How does a small protein hold on to a surface crowded with negative charge? That was the problem posed by our target, an HTH tetR-type domain-containing protein. Its mostly helical site mixed aspartates and glutamates, which are costly to take out of water, with small nonpolar patches.

The target sequence: MNKQSLRDIKREATAQALADAAFELALERGLDGFVVEDVVQRAGYSRRTFANHFSCKEEAVAAAAVTFIGMDEAEGLLADLPESTTLLEVLHQLMRTQLTAELLRKMRELVSLSKRHPTLEPFILSIFHRLQSTAQETLGDLFHGRYPQEYSHLLVGAVYGAVLPVVDGSLNVQLPGQAASETPGAITFDQYLDKTFGYLRNGF

The starting design, a three-helix minibinder of 72 residues: SEEVERLLDELVRALRRALRTDDPDEALEIYAEAVERYDEVAERVPMSEEERRRAERLLRYTRRRVARKLIQ

In silico complex, binder last:
Amino acid sequence: MNKQSLRDIKREATAQALADAAFELALERGLDGFVVEDVVQRAGYSRRTFANHFSCKEEAVAAAAVTFIGMDEAEGLLADLPESTTLLEVLHQLMRTQLTAELLRKMRELVSLSKRHPTLEPFILSIFHRLQSTAQETLGDLFHGRYPQEYSHLLVGAVYGAVLPVVDGSLNVQLPGQAASETPGAITFDQYLDKTFGYLRNGF
Amino acid sequence: SEEVERLLDELVRALRRALRTDDPDEALEIYAEAVERYDEVAERVPMSEEERRRAERLLRYTRRRVARKLIQ
Repeated sequence: MNKQSLRDIKREATAQALADAAFELALERGLDGFVVEDVVQRAGYSRRTFANHFSCKEEAVAAAAVTFIGMDEAEGLLADLPESTTLLEVLHQLMRTQLTAELLRKMRELVSLSKRHPTLEPFILSIFHRLQSTAQETLGDLFHGRYPQEYSHLLVGAVYGAVLPVVDGSLNVQLPGQAASETPGAITFDQYLDKTFGYLRNGF
Repeated sequence: SEEVERLLDELVRALRRALRTDDPDEALEIYAEAVERYDEVAERVPMSEEERRRAERLLRYTRRRVARKLIQ
């Protein structure tokens, strides 16, 4: 194994561990209840190492709750699916497999924290924007320009827009892993996705 | 070219294996081999901007998955 590959992996793992520790502390103590020293102590690193990855604890907290929408699995799905498979169908399948109970709960907690701690909001917005941009570019490239750029922008934006009100609580949707008693009158997340993609498929 | 298409197929398979394995040492080896294959092909064969972006994306995704396994 060459030294550059190992260093790249170690740098990535360090960033993820610091972000995870910051997020856990934010949930346990609130954003005002800890400092960077607490993060590095929990993750097993130094303040210098933290500064190499993040400008502040808010940035680290936001990074932990964010994941790509499964663009890595999009490559594999296309390899296994008929060439006629559409961008909409790939997006639908990715949402079903990548928006796990754990991820959706983390996203909901992050949004809840940002309502109480406005300093977190710019970092959340920045990360969501980067996720959308990455998804738009990846899917455009993955389909070899089969779709106009505005089509990819529209679909990705619509999917992100559909998920946001579930995680911010504006829509009463039962998350995967929630008991039905916690969300009386809610449809399940799977039902919500089917409905959403039905609207997208039919057009407006 | 045909050699670039074979590389891209290899990188997809590397990513899928990295997703499936529970062994951190195997995951590290998967990433290291993928990087070596990319470097070998990229040094010898012209790649379009699209092909290069796709290859680099696959390597980045593989790195992220392997890193996650190391901190578990």

Every structure here, and every gain, loss or tie in binding, was estimated by computation rather than measured. Each mutant was made from the best design so far, which I'll call the reference, and compared with it.

## Mutant 1: R63→E

R63→E was flagged as probably binding far more loosely than the reference. In the binder's third helix, R63 had rested against the target's D8, I9 and E12. With glutamate there, no reliable bound arrangement emerged. Putting a negative charge beside two target carboxylates plausibly turned attraction into repulsion, and R63 stayed.

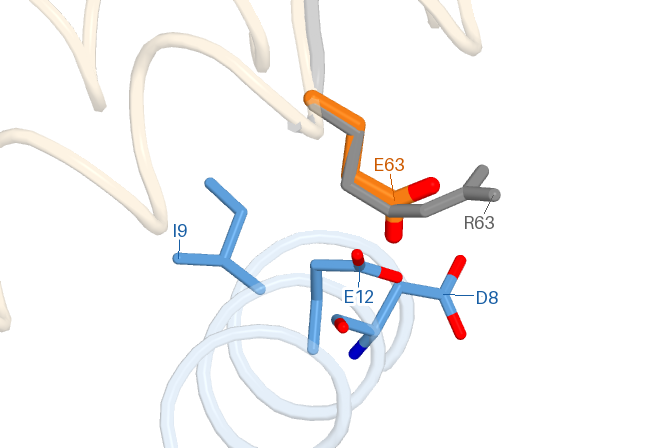
R63→E overlaid on the reference pose, with the old side chain gray, the new one orange and target residues D8, I9 and E12 blue. Throughout, dashed lines are the polar contacts of just the one model drawn; the text follows the consensus of the predictions, so the two can differ.

## Mutant 2: L70→N

When L70→N was engineered in, the target was predicted to find the binder a much looser partner. L70, near the end of helix 3, had covered the target's I9, and the mutant could not be placed with confidence. An amide prefers hydrogen-bonding partners, which an isoleucine side chain cannot offer, so the likely cost was a lost hydrophobic contact.

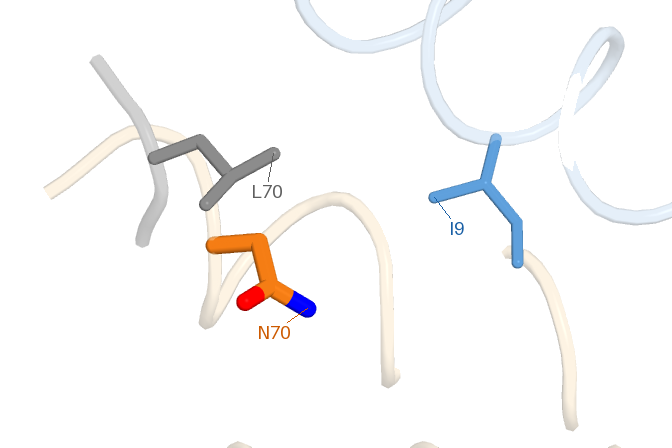
L70→N beside the target's I9.

## Mutant 3: A67→E

Computed binding after A67→E was sharply reduced. The binder's A67, a turn away from L70, had tucked its methyl group against the target's E12 and A13. The mutant gave no dependable complex to inspect, but glutamate presumably brought both excess bulk and a charge that repelled E12.

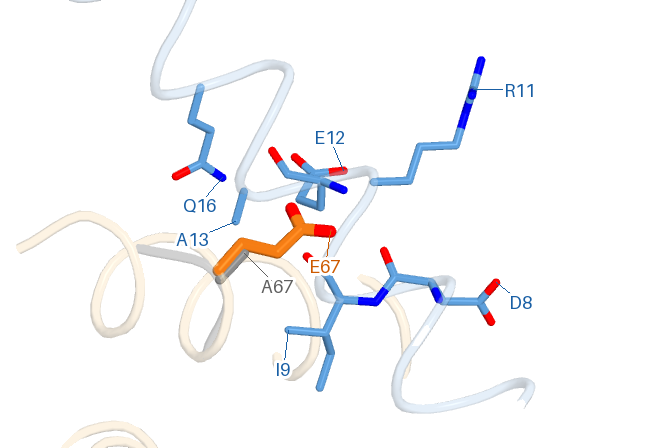
A67→E laid onto the reference pose, among target residues including E12, A13 and Q16.

## Mutant 4: R63→Y

Here R63→Y greatly lowered predicted binding, and the binder's position on the target was again uncertain. Tyrosine is neutral, so repulsion could not explain both results at position 63. Both replacements removed a flexible, positive side chain from beside the target's D8 and E12, which suggested that arginine itself contributed. The starting design remained the reference.

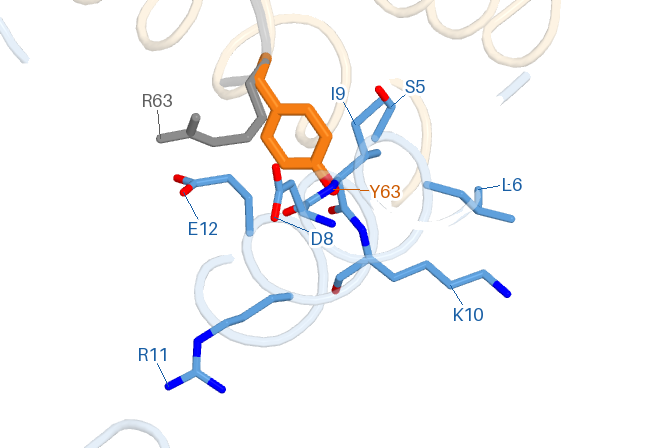
R63→Y superimposed on the reference pose, with target residues including D8, I9 and E12.

## Mutant 5: L28→V

L28→V left the design a stronger binder in the prediction. From helix 2, leucine had reached both M1 and I9 of the target, whereas the shorter valine touched only I9. Notice that the design improved while giving up a contact, so the contacts alone did not explain the gain. Perhaps a smaller group fitted more easily beside the target's N-terminus. This mutant became the reference, and V28 was carried forward.

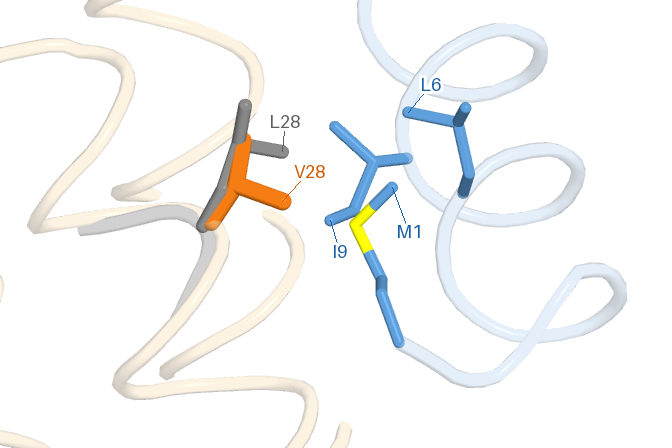
L28→V with the target's M1, L6 and I9.

## Mutant 6: L58→I

With L58→I installed, the design was modelled as a roughly equivalent binder. In the middle of helix 3, leucine had leaned against the target's E75, and isoleucine did the same. The two isomers apparently offered a similar nonpolar surface despite their different branching. A tie did not displace the reference, so L58 stayed.

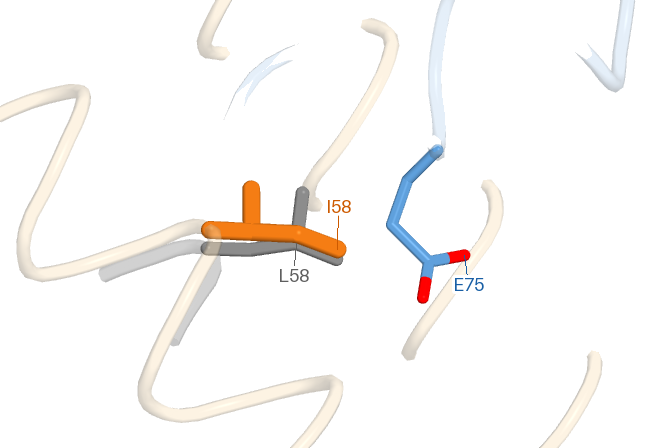
L58→I next to the target's E75.

## Mutant 7: R54→W

R54→W was marked in the prediction as binding far more loosely than the reference. R54, in helix 3, had formed a salt bridge with the target's E75, while tryptophan lay against the target's D141 instead. Elsewhere, binder V12 picked up target L78, but binder Y31 and L70 lost touch with target S5 and I9, respectively. Those distant changes suggested that accommodating the large indole ring shifted the whole binder. The mutation was dropped.

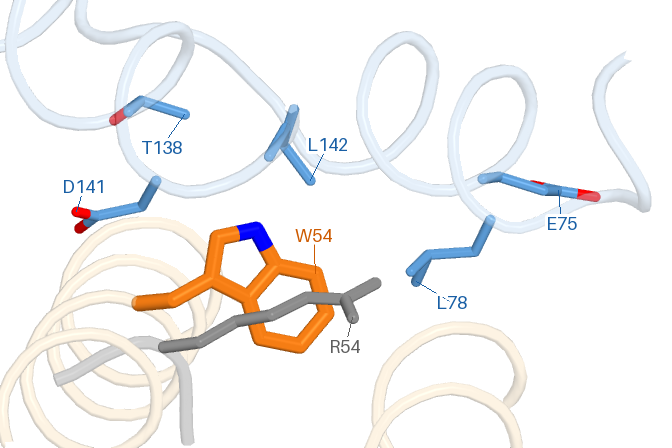
R54→W among the target's E75, L78, T138, D141 and L142.

## Mutant 8: A67→K

Once A67→K was introduced, the target was expected to find the binder a far looser partner. Where alanine had fitted against the target's E12 and A13, lysine yielded no trustworthy complex. You might have expected a positive charge to suit E12, yet long side chains of either charge had now fared badly. The simplest inference was a shortage of room.

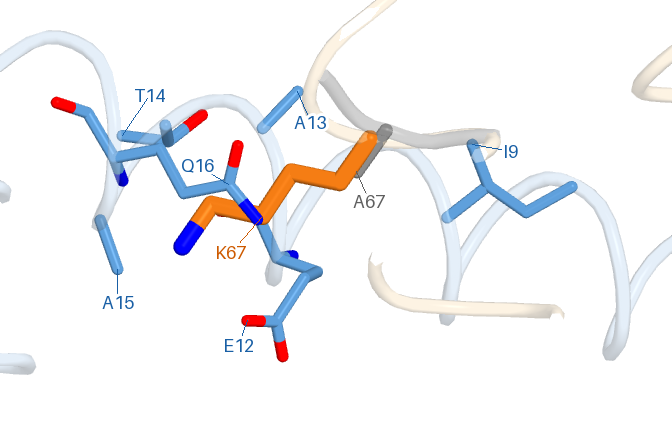
A67→K placed on the reference pose, near target residues including I9, E12, A13 and Q16.

## Mutant 9: I71→S

Predicted binding after I71→S fell steeply. At the tip of helix 3, I71 had nestled against the target's A13, Q16 and A17, whereas serine made no lasting contact. Binder A67 gained a contact with target I9, but binder R68 lost its hydrogen bond and packing with target Q16, and binder R54 lost its bridge to target E75. The isoleucine seemed to anchor the helix on an alanine-lined patch that a small polar group could not cover.

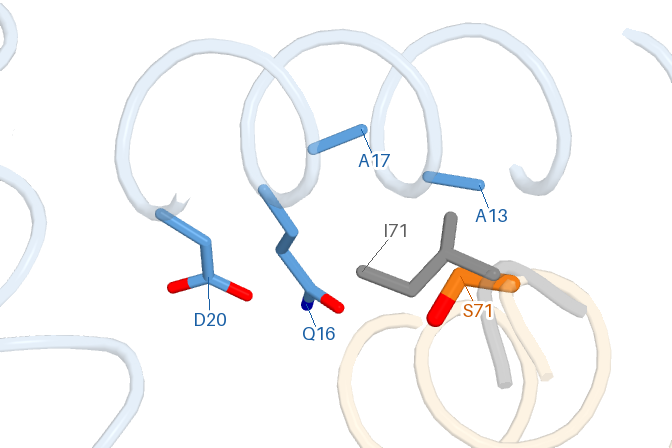
I71→S facing the target's A13, Q16, A17 and D20.

## Mutant 10: R54→Y

Here R54→Y kept computed binding about steady. Tyrosine replaced the salt bridge to the target's E75 with a hydrogen bond, and settled against the target's M71, D141 and L142. Binder L19 and R57 gained contacts with target D72 and M71, respectively, while binder E50 came away from target D141 and R57 lost a hydrogen bond to target T138.

Compare that with tryptophan. An aromatic ring could be tolerated here, possibly because tyrosine was smaller and still gave E75 a hydrogen-bond donor. The reference retained R54.

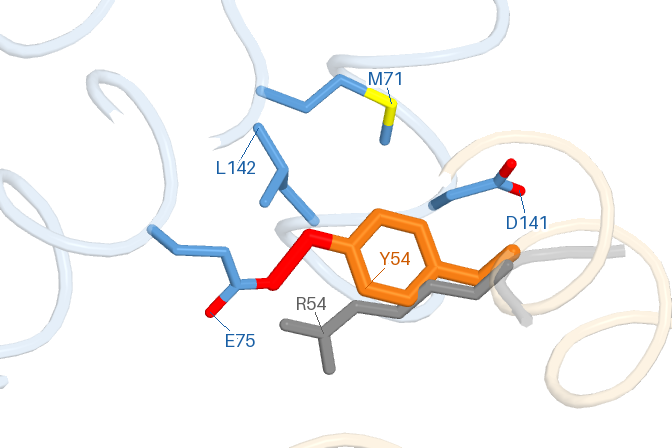
R54→Y with the target's M71, E75, D141 and L142.

## Mutant 11: L15→G

L15→G left the design about as good a binder, by the computed estimate. In helix 1, leucine had touched the target's D72. Glycine had no persistent contact, although binder R54 gained one with target D141. A leucine against a carboxylate may have contributed little to begin with. Glycine also tends to destabilize helices, but no net penalty showed here. The mutation was not kept.

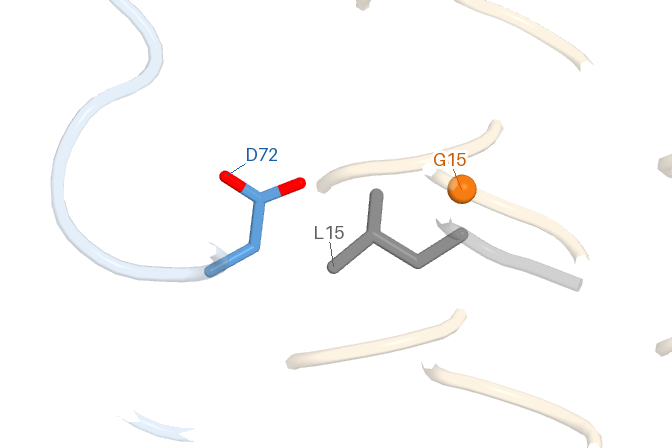
L15→G opposite the target's D72.

## Mutant 12: E50→L

With E50→L in place, the design was predicted to be a superior binder. Near the start of helix 3, E50 had hydrogen-bonded to the target's H144 while sitting against the target's D141. Leucine made packing contacts with both. Removing a negative charge from beside D141 and adding nonpolar surface probably outweighed the loss of that hydrogen bond, and of another between binder R57 and target T138. The new reference carried both V28 and L50.

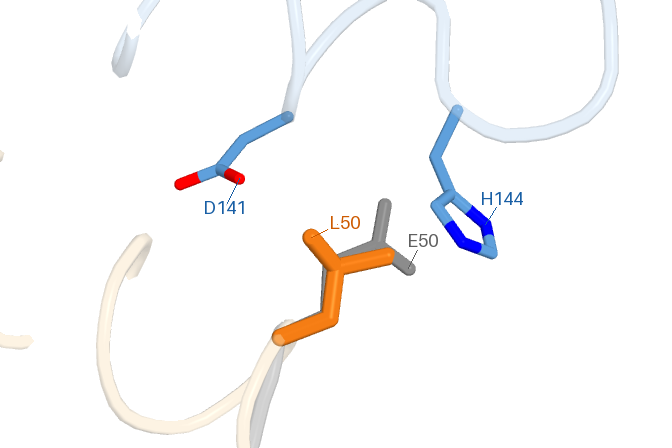
E50→L beside the target's D141 and H144.

## Mutant 13: R16→K

R16→K was flagged as probably indistinguishable from the reference in modelled binding. From helix 1, R16 had formed a salt bridge with the target's D80 and a hydrogen bond to the backbone of its G76. Lysine kept the bridge and simply rested against G76. Binder Y61 also gained contact with target E75, and binder R65 a bridge to target E73. Preserving the positive charge appeared to be enough, and the reference stood.

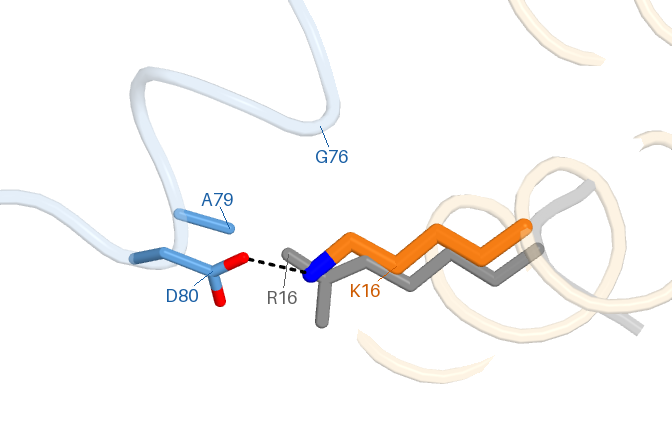
R16→K with the target's G76, A79 and D80.

## Mutant 14: R53→D

When R53→D was built in, the binder became a looser partner in the prediction. In helix 3, R53 had paired with the target's D141, whereas aspartate found no stable partner. The neighbours suffered too, as binder L50 left target D141 and H144, and binder R54 left target L142. Replacing a salt bridge with like charges probably eased this end of the helix away. R53 stayed.

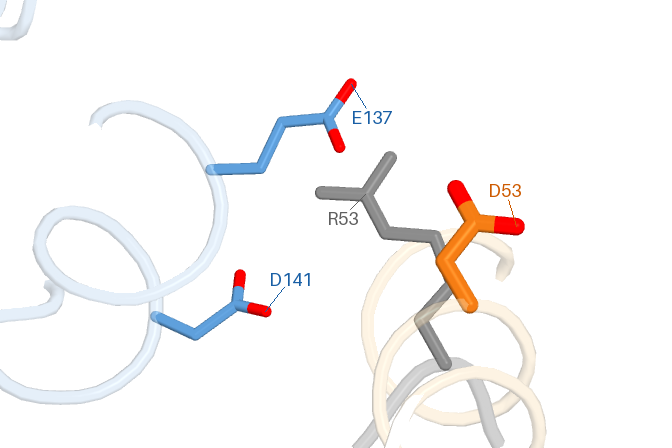
R53→D near the target's E137 and D141.

## Mutant 15: R57→T

Binding after R57→T was computed to be greatly reduced. From helix 3, R57 had made salt bridges with both E75 and D141 of the target while lying against its T138. Threonine only grazed T138. Binder V12 found target E75 and binder R54 traded target L142 for D141 and H144, but binder R16 lost its hold on target G76 and D80. A short, neutral side chain presumably could not link the two acidic stretches, and the mutation was discarded.

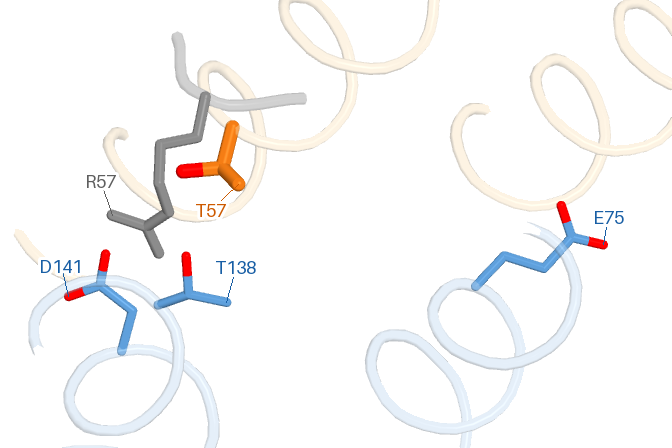
R57→T among the target's E75, T138 and D141.

## Mutant 16: R16→H

Here R16→H lowered predicted binding. Histidine merely brushed the target's G76, losing arginine's hydrogen bond to that backbone and its salt bridge to target D80. A new contact between binder R64 and target F68 did not make up the difference. Histidine is shorter and mostly uncharged at neutral pH, so it likely lacked the reach and charge that lysine had preserved.

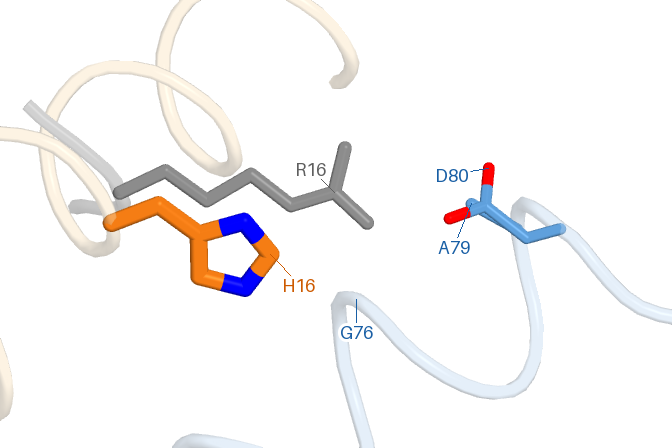
R16→H with the target's G76, A79 and D80.

## The resulting design

The best design overall carried L28→V and E50→L, and it was predicted to bind far better than the start.

Its sequence: SEEVERLLDELVRALRRALRTDDPDEAVEIYAEAVERYDEVAERVPMSELERRRAERLLRYTRRRVARKLIQ

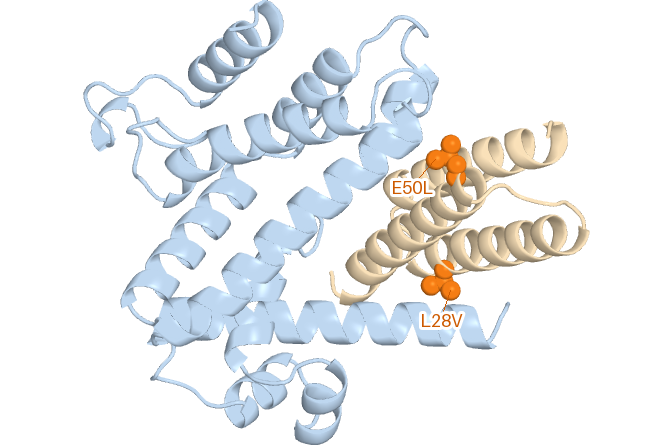
The whole final complex, with the target pale blue, the binder pale orange and the side chains from L28→V and E50→L as orange spheres.

So what did this target want from a binder? The predictions favored long, positive side chains facing its acids, chiefly along helix 3. Binder R57 spanned target E75 and D141, binder R53 paired with D141, and binder R63 lay beside target D8. At binder position 16, either arginine or lysine served target D80, and at position 54, either arginine or tyrosine offered E75 a polar partner.

They also favored nonpolar groups of well-matched size: the binder's V28 and L70 on target I9, its I71 on target A13 and A17, a small alanine at 67, and leucine in place of an acid at 50. Binder positions 15 and 58 tolerated the one change tried at each, while other contact residues, such as Y61, R64 and R68, went untested.

What the predictions disfavored was placing acids opposite the target's acids, giving up the positive charge at binder position 16, 53, 57 or 63, making 70 or 71 small and polar, and adding bulk with a long side chain at 67 or a tryptophan at 54.